Designing an antibody against an Ignavibacteriota ATPase

A phenylalanine sits on a strand of our target, with lysines close by on either side. The target is an ATPase from Ignavibacteriota, possibly just one domain of it, and the binder is an antibody Fv. Every structure and binding effect here is a computer prediction, not a measurement.

Here is the target: MKKLISLFAVLLFASSFSYAQESKVVEAEFKISGNCGMCKARLEKVMKIKEVKFAKWDKTTKLMKVAYLSPDITVDSLKHRAAEVGHDTDKFKADDAVYAKLPKCCLYRDNPTTH

And here is the starting antibody: VH: EVQLVESGGGLVQPGGSLRLSCAASGFTFSDYLMNWVRQAPGKGLEWVGEIESKDYSYTTHYAESVKGRFTISRDDSKNSLYLQMNSLKTEDTAVYYCARLYTLKDSFSDDEYDEMPWGQGTTVTVSS VL: DIVMTQTPLSLSVTPGQPASISCKSSQSLQQIFGMIFLNWVLQKPGQSPQRLIYELSKRDSGVPDRFSGSGSGTDFTLKISRVEAEDVGVYYCMQTYDGVTFGQGTKLEIK

Folding the sequences together gives this model.
């Protein structure tokens, strides 16, 4: 009886310890292809989830600055979200069909030297 | 000019309900997270809760002291913020302000935050 | 929740003299892309609150340069280099890094 209670307490503690991993706000910066204010609006909108505390995309530098909860979400997940709405990153390319449906001013693959 | 105007305060009995409104003008209301802040007589400022913009699905958060009793909502087409207060207690007696507070999430906006006006407040009195 | 603790809670100052108000947070206010989300708010007698300082040290439009904010980590300070009669009221520090919490307020009076 006492040994079973101690074993349950250890198992519960181990489970609690696994779930007690702390979230931290971390910064990241990565390039996302795009041209214009409509790209900025789309990219910033797709980053507006509860795990992302700050997101700003600059159309000149092409840099997305994010502050997000780690490990609740990852930079790769955020890059994937950008690609899902038609915007290439270093790690993920947007599907050709999704890209092709972007507004004409957002077709950044047609002008590879865009700022 | 940014303006926030609260209304709907009054005298209610404990256990009663009241709905506060806040009319916003001079900025794109739908872009911003909005807050309610209160001040009990002779006391300091206390954050009541927030409602996020449409892009965050209007998610709400509340101070522990009001959870389950207060509900924040907004109507972006009317530039209006609301506070529904139920099961009111005497300790809810306060001046209630709506406000844009400069939070980390507000940095998504394109606007520079070089001012943060508060409304004039509306008084809620909860007494027998 | 981040608790904000102000000292002193009351301050009586001769006009023309400096004043200093301390604010301590229960957790470090992490710097995010150079921003520290610590603010100072003034409530003058009979008025609504008004922000004085945002992002640690940035003065709102129309705030005199005799007001300055500083600090890091958990320790923050509002300084008034020369107190004037119009400065009377209650000063609150307010963190907006993780949720929103206020200090208890510091009542500034002229003696």
């Amino acid at each position: 009886m006492k040994k079973l209670i101690s074993l349950f307490a250890v198992l519960l503690f181990a489970s609690s310890f696994s779930y007690a991993q702390e979230s931290k706000v971390v910064e990241a910066e990565f390039k996302i292809s795009g041209n214009c204010g409509m790209c900025k609006a789309r990219l910033e909108k797709v980053m507006k989830i509860k795990e992302v505390k700050f997101a700003k995309w600059d159309k000149t530098t092409k840099l997305m600055k994010v502050a997000y909860l780690s490990p609740d979400i990852t930079v790769d997940s955020l890059k994937h979200r950008a690609a899902e709405v038609g915007h290439d990153t270093d790690k993920f390319k947007a599907d050709d069909a999704v890209y092709a449906k972007l507004p004409k001013c957002c077709l950044y693959r047609d002008n590879p030297t865009t700022h | 000019e940014v303006q926030l105007v609260e209304s709907g305060g009054g005298l209610v009995q404990p256990g009663g309900s009241l709905r506060l409104s806040c009319a916003a003008s001079g900025f794109t209301f739908s872009d911003y997270l909005m807050n309610w802040v209160r001040q009990a007589p002779g006391k300091g400022l206390e954050w009541v809760g927030e409602i996020e913009s449409k892009d965050y699905s209007y998610t709400t958060h509340y101070a522990e002291s009001v959870k389950g009793r207060f509900t924040i909502s907004r109507d972006d087409s009317k530039n209006s913020l609301y506070l529904q207060m139920n099961s009111l207690k005497t300790e809810d007696t306060a001046v209630y302000y709506c406000a844009r507070l400069y939070t980390l999430k507000d940095s998504f906006s394109d606007d520079e935050y070089d001012e943060m006006p508060w409304g004039q407040g509306t008084t809620v009195t909860v007494s027998s | 929740d981040i608790v904000m603790t102000q000292t002193p809670l009351s301050l009586s100052v001769t006009p023309g003299q400096p004043a200093s108000i301390s604010c301590k947070s229960s957790q470090s206010l992490q710097q995010i892309f150079g921003m520290i989300f610590l603010n100072w708010v003034l409530q003058k007698p009979g008025q609504s609150p008004q922000r004085l300082i945002y992002e640690l040290s940035k003065r709102d439009s129309g705030v005199p340069d005799r007001f300055s904010g500083s600090g890091s980590g958990t320790d923050f300070t509002l300084k008034i280099s020369r107190v004037e009669a119009e400065d009377v009221g209650v000063y609150y520090c307010m963190q907006t890094y993780d949720g929103v919490t206020f200090g208890q307020g510091t009542k500034l009076e002229i003696k």

Numbering runs sequentially along each chain, not by an antibody scheme. That phenylalanine is target Phe54, and around it gather heavy-chain Leu104, Ser107 and Phe108 from CDR-H3, and light-chain Phe33 and Met35 from CDR-L1. To one side, heavy-chain Asp55 in CDR-H2 forms a salt bridge with target Lys48. Each design is built from and compared with the best so far, which we call the parent sequence.

We begin with heavy-chain L104W/S109D plus light-chain Q31N, and predicted affinity falls sharply. In the parent sequence, Leu104 rests against target Lys53 and Phe54, while Ser109 grazes target Lys56 and Gln31 grazes target Glu27. The variant cannot be placed reliably on the target. Tryptophan may be too bulky here, but we cannot separate the three changes.

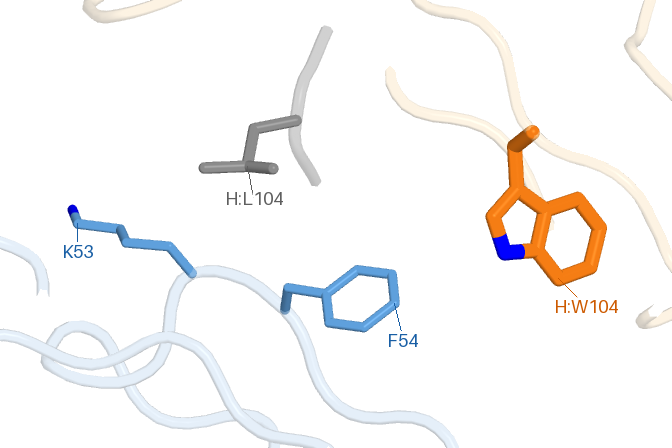
Heavy-chain L104W is laid onto the parent pose, with the old side chain gray, the new one orange, and target Lys53 and Phe54 blue. Only one of the repeated predictions is pictured each time, with dashes for its possible hydrogen bonds; the text goes by what most predictions agree on, which may be fewer bonds.

Heavy-chain K105Q, in CDR-H3, ranks about the same. The lysine lies against target Lys53, positive beside positive, whereas the neutral glutamine only brushes it. Heavy-chain Asp110 gains a salt bridge to target Lys56, but heavy-chain Asp55 loses its bridge to target Lys48. Gains and losses may cancel, and the parent sequence stays.

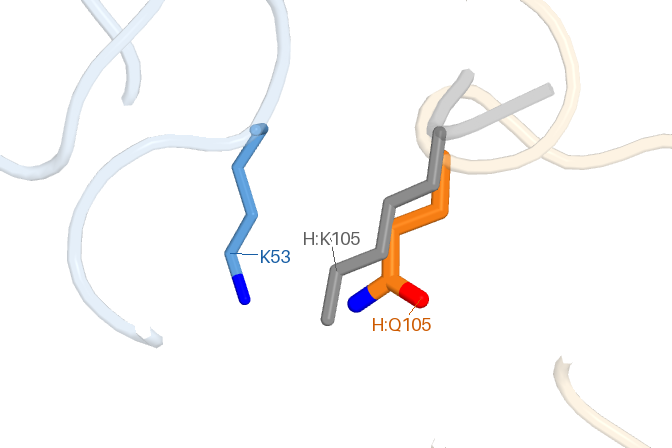
Heavy-chain K105Q is shown beside target Lys53.

Light-chain Q31E, in CDR-L1, is computed to be strongly unfavorable. The glutamine lightly touches target Glu27, and with glutamate no dependable pose emerges. The two side chains are almost the same shape, so repulsion from the target's acid is a reasonable inference.

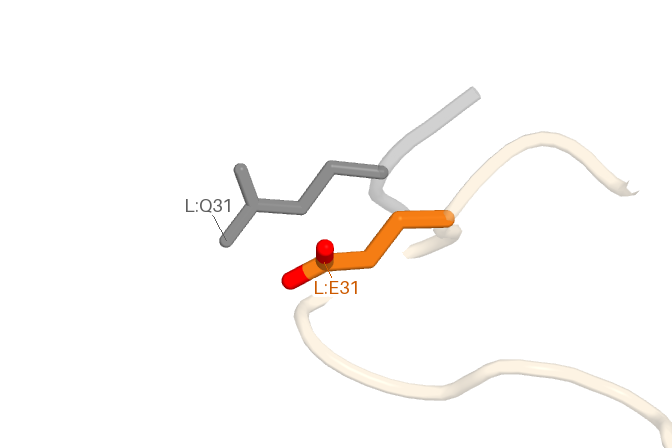
Light-chain Q31E is shown, with no target residue near enough to draw.

Heavy-chain S107F with light-chain Q30Y ranks far worse. The small Ser107 fits against target Phe54, and Gln30 hydrogen-bonds to the backbone of target Val25. Rings could crowd the first contact or break the second, but the new pose is too uncertain to tell.

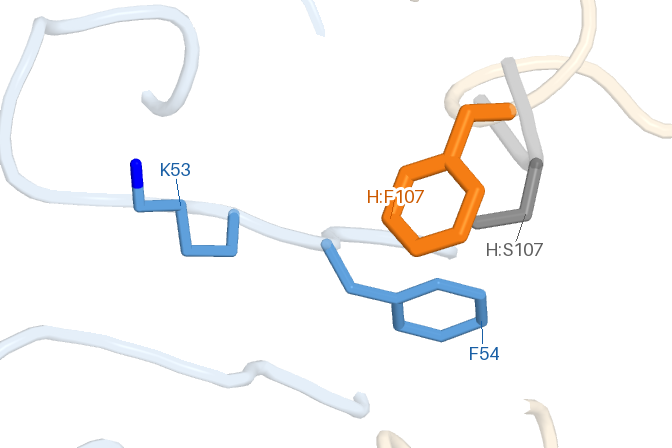
Heavy-chain S107F is shown with target Lys53 and Phe54.

With heavy-chain F108G and light-chain Q30I/F33Y, the predicted effect is strongly negative. Phe108 normally lies against target Lys48, Phe54 and Ala55, and Phe33 nestles among target Glu27, Phe54, Lys65 and Val66. Glycine removes a ring, tyrosine adds a hydroxyl in close quarters, and isoleucine lacks the amide of Gln30. Any of these could matter, and there is no trustworthy pose to inspect.

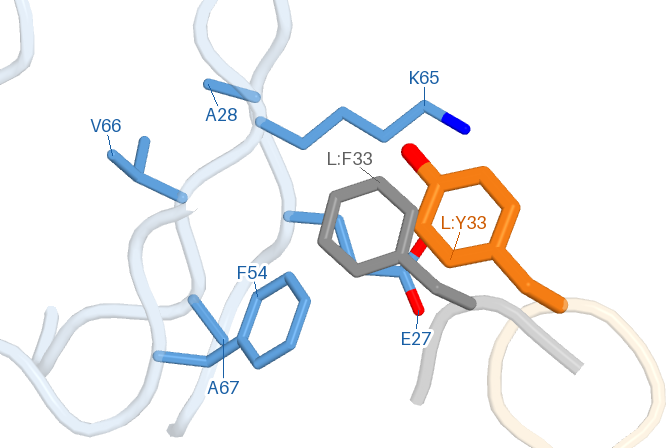
Light-chain F33Y is laid onto the parent pose among target Glu27, Ala28, Phe54, Lys65, Val66 and Ala67.

Heavy-chain K105Q/D110N is predicted to bind better. Gln105 leaves target Lys53 and skims target Lys48. Further along CDR-H3, Asp110 has no lasting contact, but Asn110 makes a backbone hydrogen bond with target Lys56. CDR-H2 adjusts too: its Glu52 takes over from Asp55 in pairing with target Lys48, and its Tyr56 and Ser57 reach target Lys45. Since K105Q alone is neutral, D110N appears to make the difference, at least alongside glutamine. Both changes carry forward.

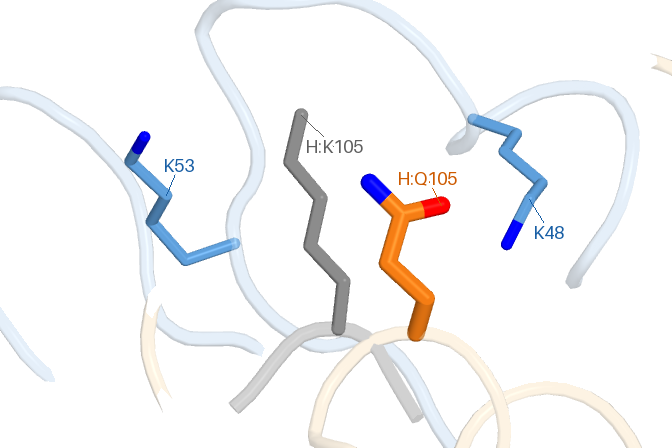
Heavy-chain K105Q is shown with target Lys48 and Lys53.

With light-chain I32T, predicted affinity falls steeply. This CDR-L1 isoleucine spans target Phe54 and Ala67, while the smaller, more polar threonine reaches only Phe54. The antibody shifts, losing hydrogen bonds to target Val25 and Lys56 and packing against target Lys45. The hydrophobic bulk of isoleucine probably helps seat the loop.

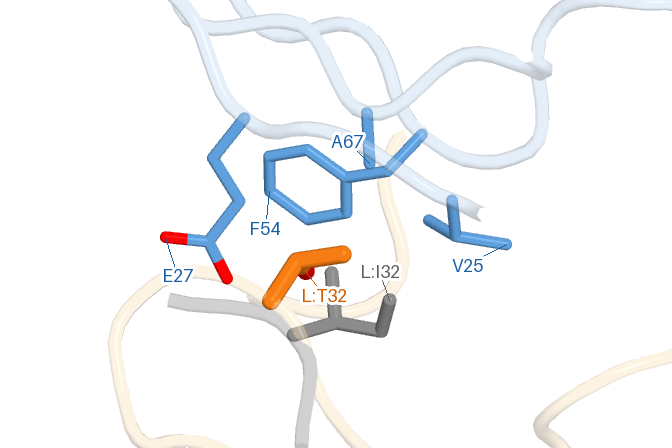
Light-chain I32T is shown with target Val25, Glu27, Phe54 and Ala67.

Heavy-chain M116D, late in CDR-H3, is computed to be favorable. Neither residue holds a contact with the target, so the effect is presumably indirect, perhaps through loop shape. Heavy-chain Asp55 regains its bridge to target Lys48, heavy-chain Asp111 pairs with target Lys40, and heavy-chain Phe108 reaches target Met47. The recently gained CDR-H2 contacts disappear. This design becomes the parent sequence.

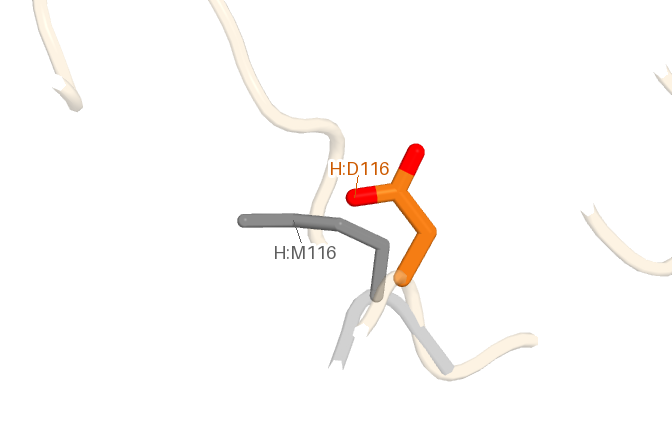
Heavy-chain M116D is shown with the old binder laid onto the new pose and no target residue in drawing range.

Light-chain Y97F, in CDR-L3, ranks worse. With or without its hydroxyl, the ring only grazes target Val25, and light-chain Phe33 even gains a contact with target Glu29. The contacts do not explain this result.

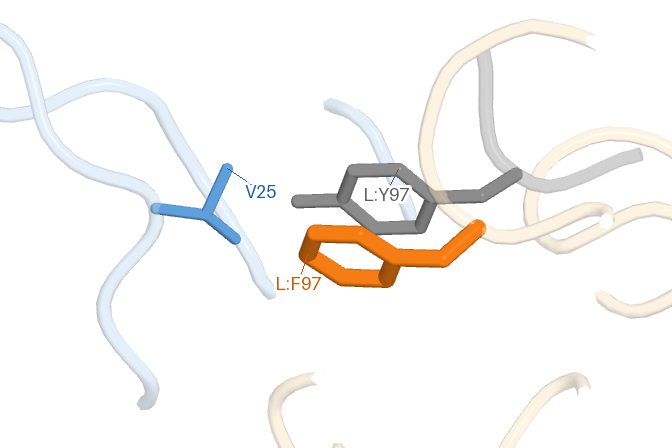
Light-chain Y97F is shown beside target Val25.

Light-chain M35Y is predicted to bind much worse. Both side chains lie against target Phe54, but with tyrosine, heavy-chain Phe108 loses its backbone hydrogen bond to target Lys56. A flexible methionine may fit where a rigid ring disturbs the neighboring CDR-H3.

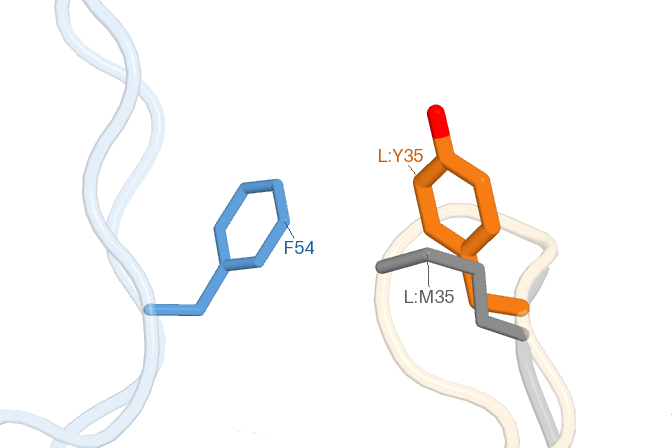
Light-chain M35Y is shown against target Phe54.

For heavy-chain E52Y/T103I/Y113K, the predicted effect is negative. None of these positions, one in CDR-H2 and two in CDR-H3, steadily touches the target before or after. Heavy-chain Gln105 gains packing against target Lys53, but heavy-chain Ser107 and Phe108 lose their backbone hydrogen bonds to target Lys56, and the contact with target Met47 goes. That suggests a rearranged loop, without telling us which change is responsible.

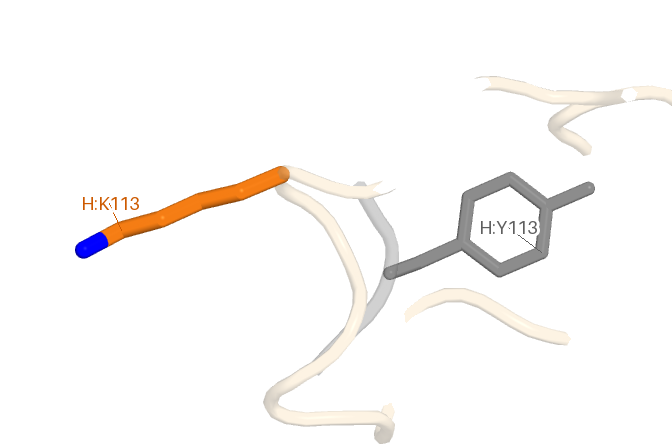
Heavy-chain Y113K is shown with the old binder laid onto the new pose and no target residue close enough to draw.

Light-chain Q30P is computed to be highly unfavorable. The glutamine's hydrogen bond to the backbone of target Val25 disappears, and proline offers no stable contact in return. Light-chain Ile32 also lets go of target Ala67, although heavy-chain Tyr56 picks up target Ile49. Proline cannot donate a hydrogen bond, and its constrained backbone may also distort CDR-L1.

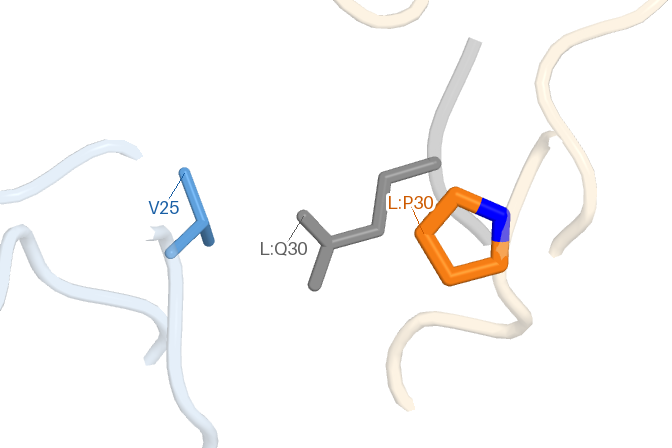
Light-chain Q30P is shown beside target Val25.

Heavy-chain D55E with light-chain Q30R/F33R ranks far worse. The acid that pairs with target Lys48 grows longer, and arginines replace both the glutamine at target Val25 and the ring lying between target Glu27, Phe54 and Lys65. No reliable pose results. Positive charge may be unwelcome so near the target's lysines, though no single change is isolated.

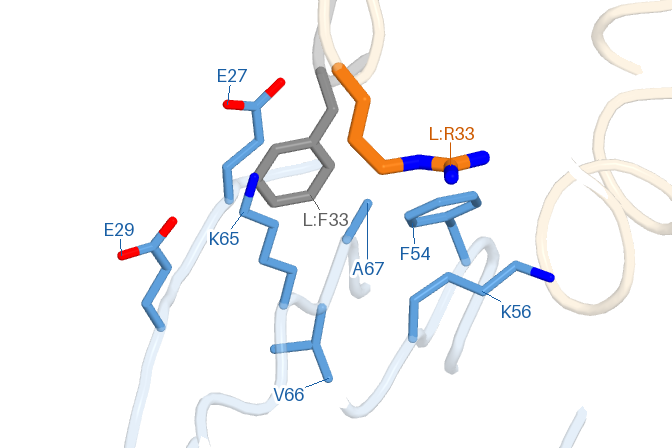
Light-chain F33R is laid onto the parent pose among target Glu27, Glu29, Phe54, Lys56, Lys65, Val66 and Ala67.

With heavy-chain E52Y/D106G, predicted affinity falls a long way. Neither position has a lasting contact in the parent sequence, and afterward Gly106 merely brushes target Phe54. Yet the pose moves. CDR-H2 gains packing against target Lys45 and Ile49 but loses the salt bridge to target Lys48, while heavy-chain Leu104 leaves target Phe54 and heavy-chain Ser107 loses its bond to target Lys56. Those losses plausibly outweigh the gains.

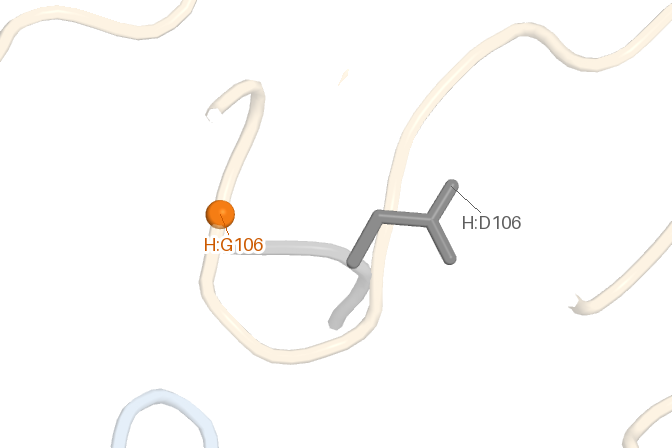
Heavy-chain D106G is shown with the old binder laid onto the new pose and no target residue in drawing range.

Heavy-chain E52Y with light-chain Y97F is predicted to bind worse. Heavy-chain position 52 still makes no steady contact, and light-chain position 97 loses its faint touch on target Val25. The contacts say little, but Y97F is also unfavorable alone, so we cannot assign the loss to E52Y.

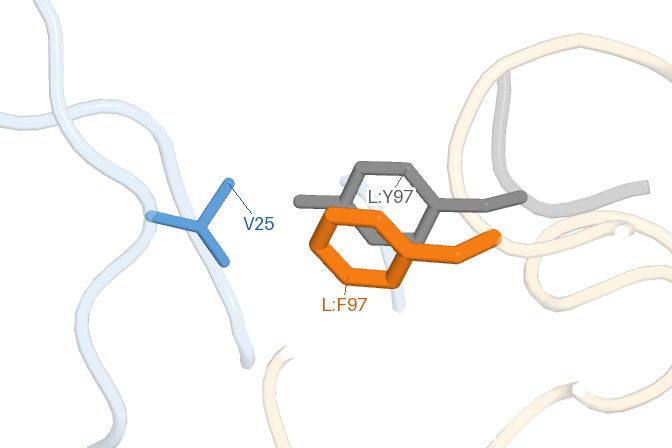
Light-chain Y97F is shown with target Val25.

With heavy-chain E52Y/T103I/D106G, predicted affinity rises. None of the three positions holds the target directly, before or after. Instead, heavy-chain Asp55 adds a salt bridge to target Lys45, and heavy-chain Gln105 gains a hydrogen bond to the backbone of target Ile49. In exchange, CDR-H3 gives up contacts with target Lys40 and Met47, and its Ser107 loses the bond to target Lys56.

Only T103I separates this design from E52Y/D106G, which ranks far worse than the same parent sequence, so isoleucine matters in this setting. Yet it is also present in the unfavorable E52Y/T103I/Y113K. Perhaps it steadies a loop shape that glycine makes accessible. All three changes carry forward.

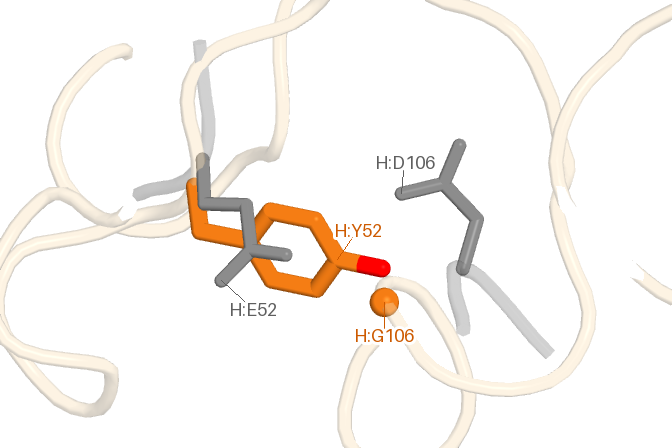
Heavy-chain E52Y and D106G are shown, with no target residue near enough to draw.

For heavy-chain Q105Y, the predicted effect is strongly negative. The glutamine hydrogen-bonds to the backbone of target Ile49, Lys50 and Val52. Tyrosine keeps only the bond to Lys50 and leans on target Val52 and Lys53. Hydrogen bonds from heavy-chain Phe108 to target Lys56 and from heavy-chain Ser109 to target Lys48 also go. An amide, with its separate donor and acceptor, seems to suit this exposed backbone better than a bulky phenol.

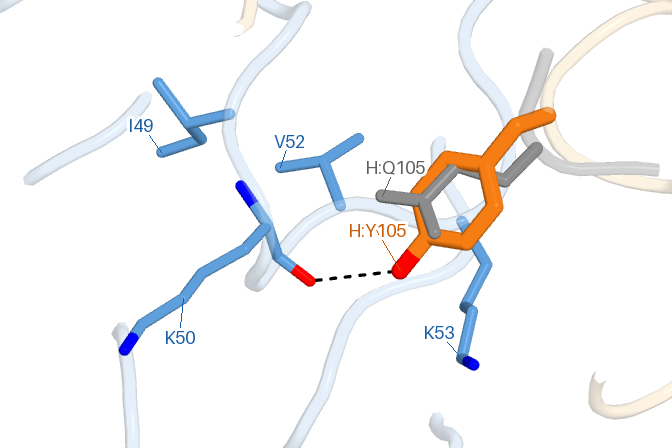
Heavy-chain Q105Y is shown with target Ile49, Lys50, Val52 and Lys53.

The best design overall carries heavy-chain E52Y/T103I/K105Q/D106G/D110N/M116D and an unchanged light chain. It ranks far better than the starting antibody, and its interface is predicted with confidence.

Here is its sequence: VH: EVQLVESGGGLVQPGGSLRLSCAASGFTFSDYLMNWVRQAPGKGLEWVGEIYSKDYSYTTHYAESVKGRFTISRDDSKNSLYLQMNSLKTEDTAVYYCARLYILQGSFSNDEYDEDPWGQGTTVTVSS VL: DIVMTQTPLSLSVTPGQPASISCKSSQSLQQIFGMIFLNWVLQKPGQSPQRLIYELSKRDSGVPDRFSGSGSGTDFTLKISRVEAEDVGVYYCMQTYDGVTFGQGTKLEIK

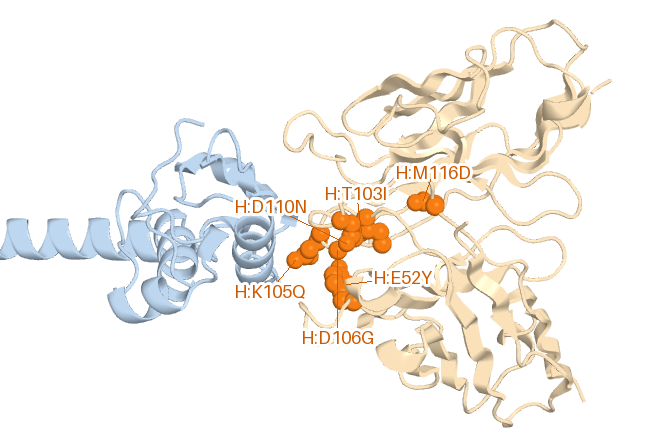
The final complex is shown with the target pale blue, the binder pale orange, and side chains that differ from the start as orange spheres.

So what does this target want? The predictions favor a hydrophobic collar around target Phe54, made of heavy-chain Leu104 and Phe108 and light-chain Ile32, Phe33 and Met35. Around it, they favor glutamines that can bond to the target's backbone, at light-chain position 30 for target Val25 and at heavy-chain position 105 for the target loop from Ile49 to Val52. For the target's lysines, the favored arrangement has an acid, heavy-chain Asp55, pairing with Lys45 and Lys48, with heavy-chain Tyr56 and Ser109 also meeting Lys48 and a CDR-H3 backbone hydrogen bond reaching Lys56.

The predictions argue against an acid at light-chain position 31, a smaller polar residue at 32, proline at 30, and tyrosine at light-chain 35 or heavy-chain 105. They also favor keeping the hydroxyl of light-chain Tyr97. The predicted gains come largely with heavy-chain loop changes outside the direct contacts, and these are best judged in combination, because the same change can appear in both a better design and a worse one.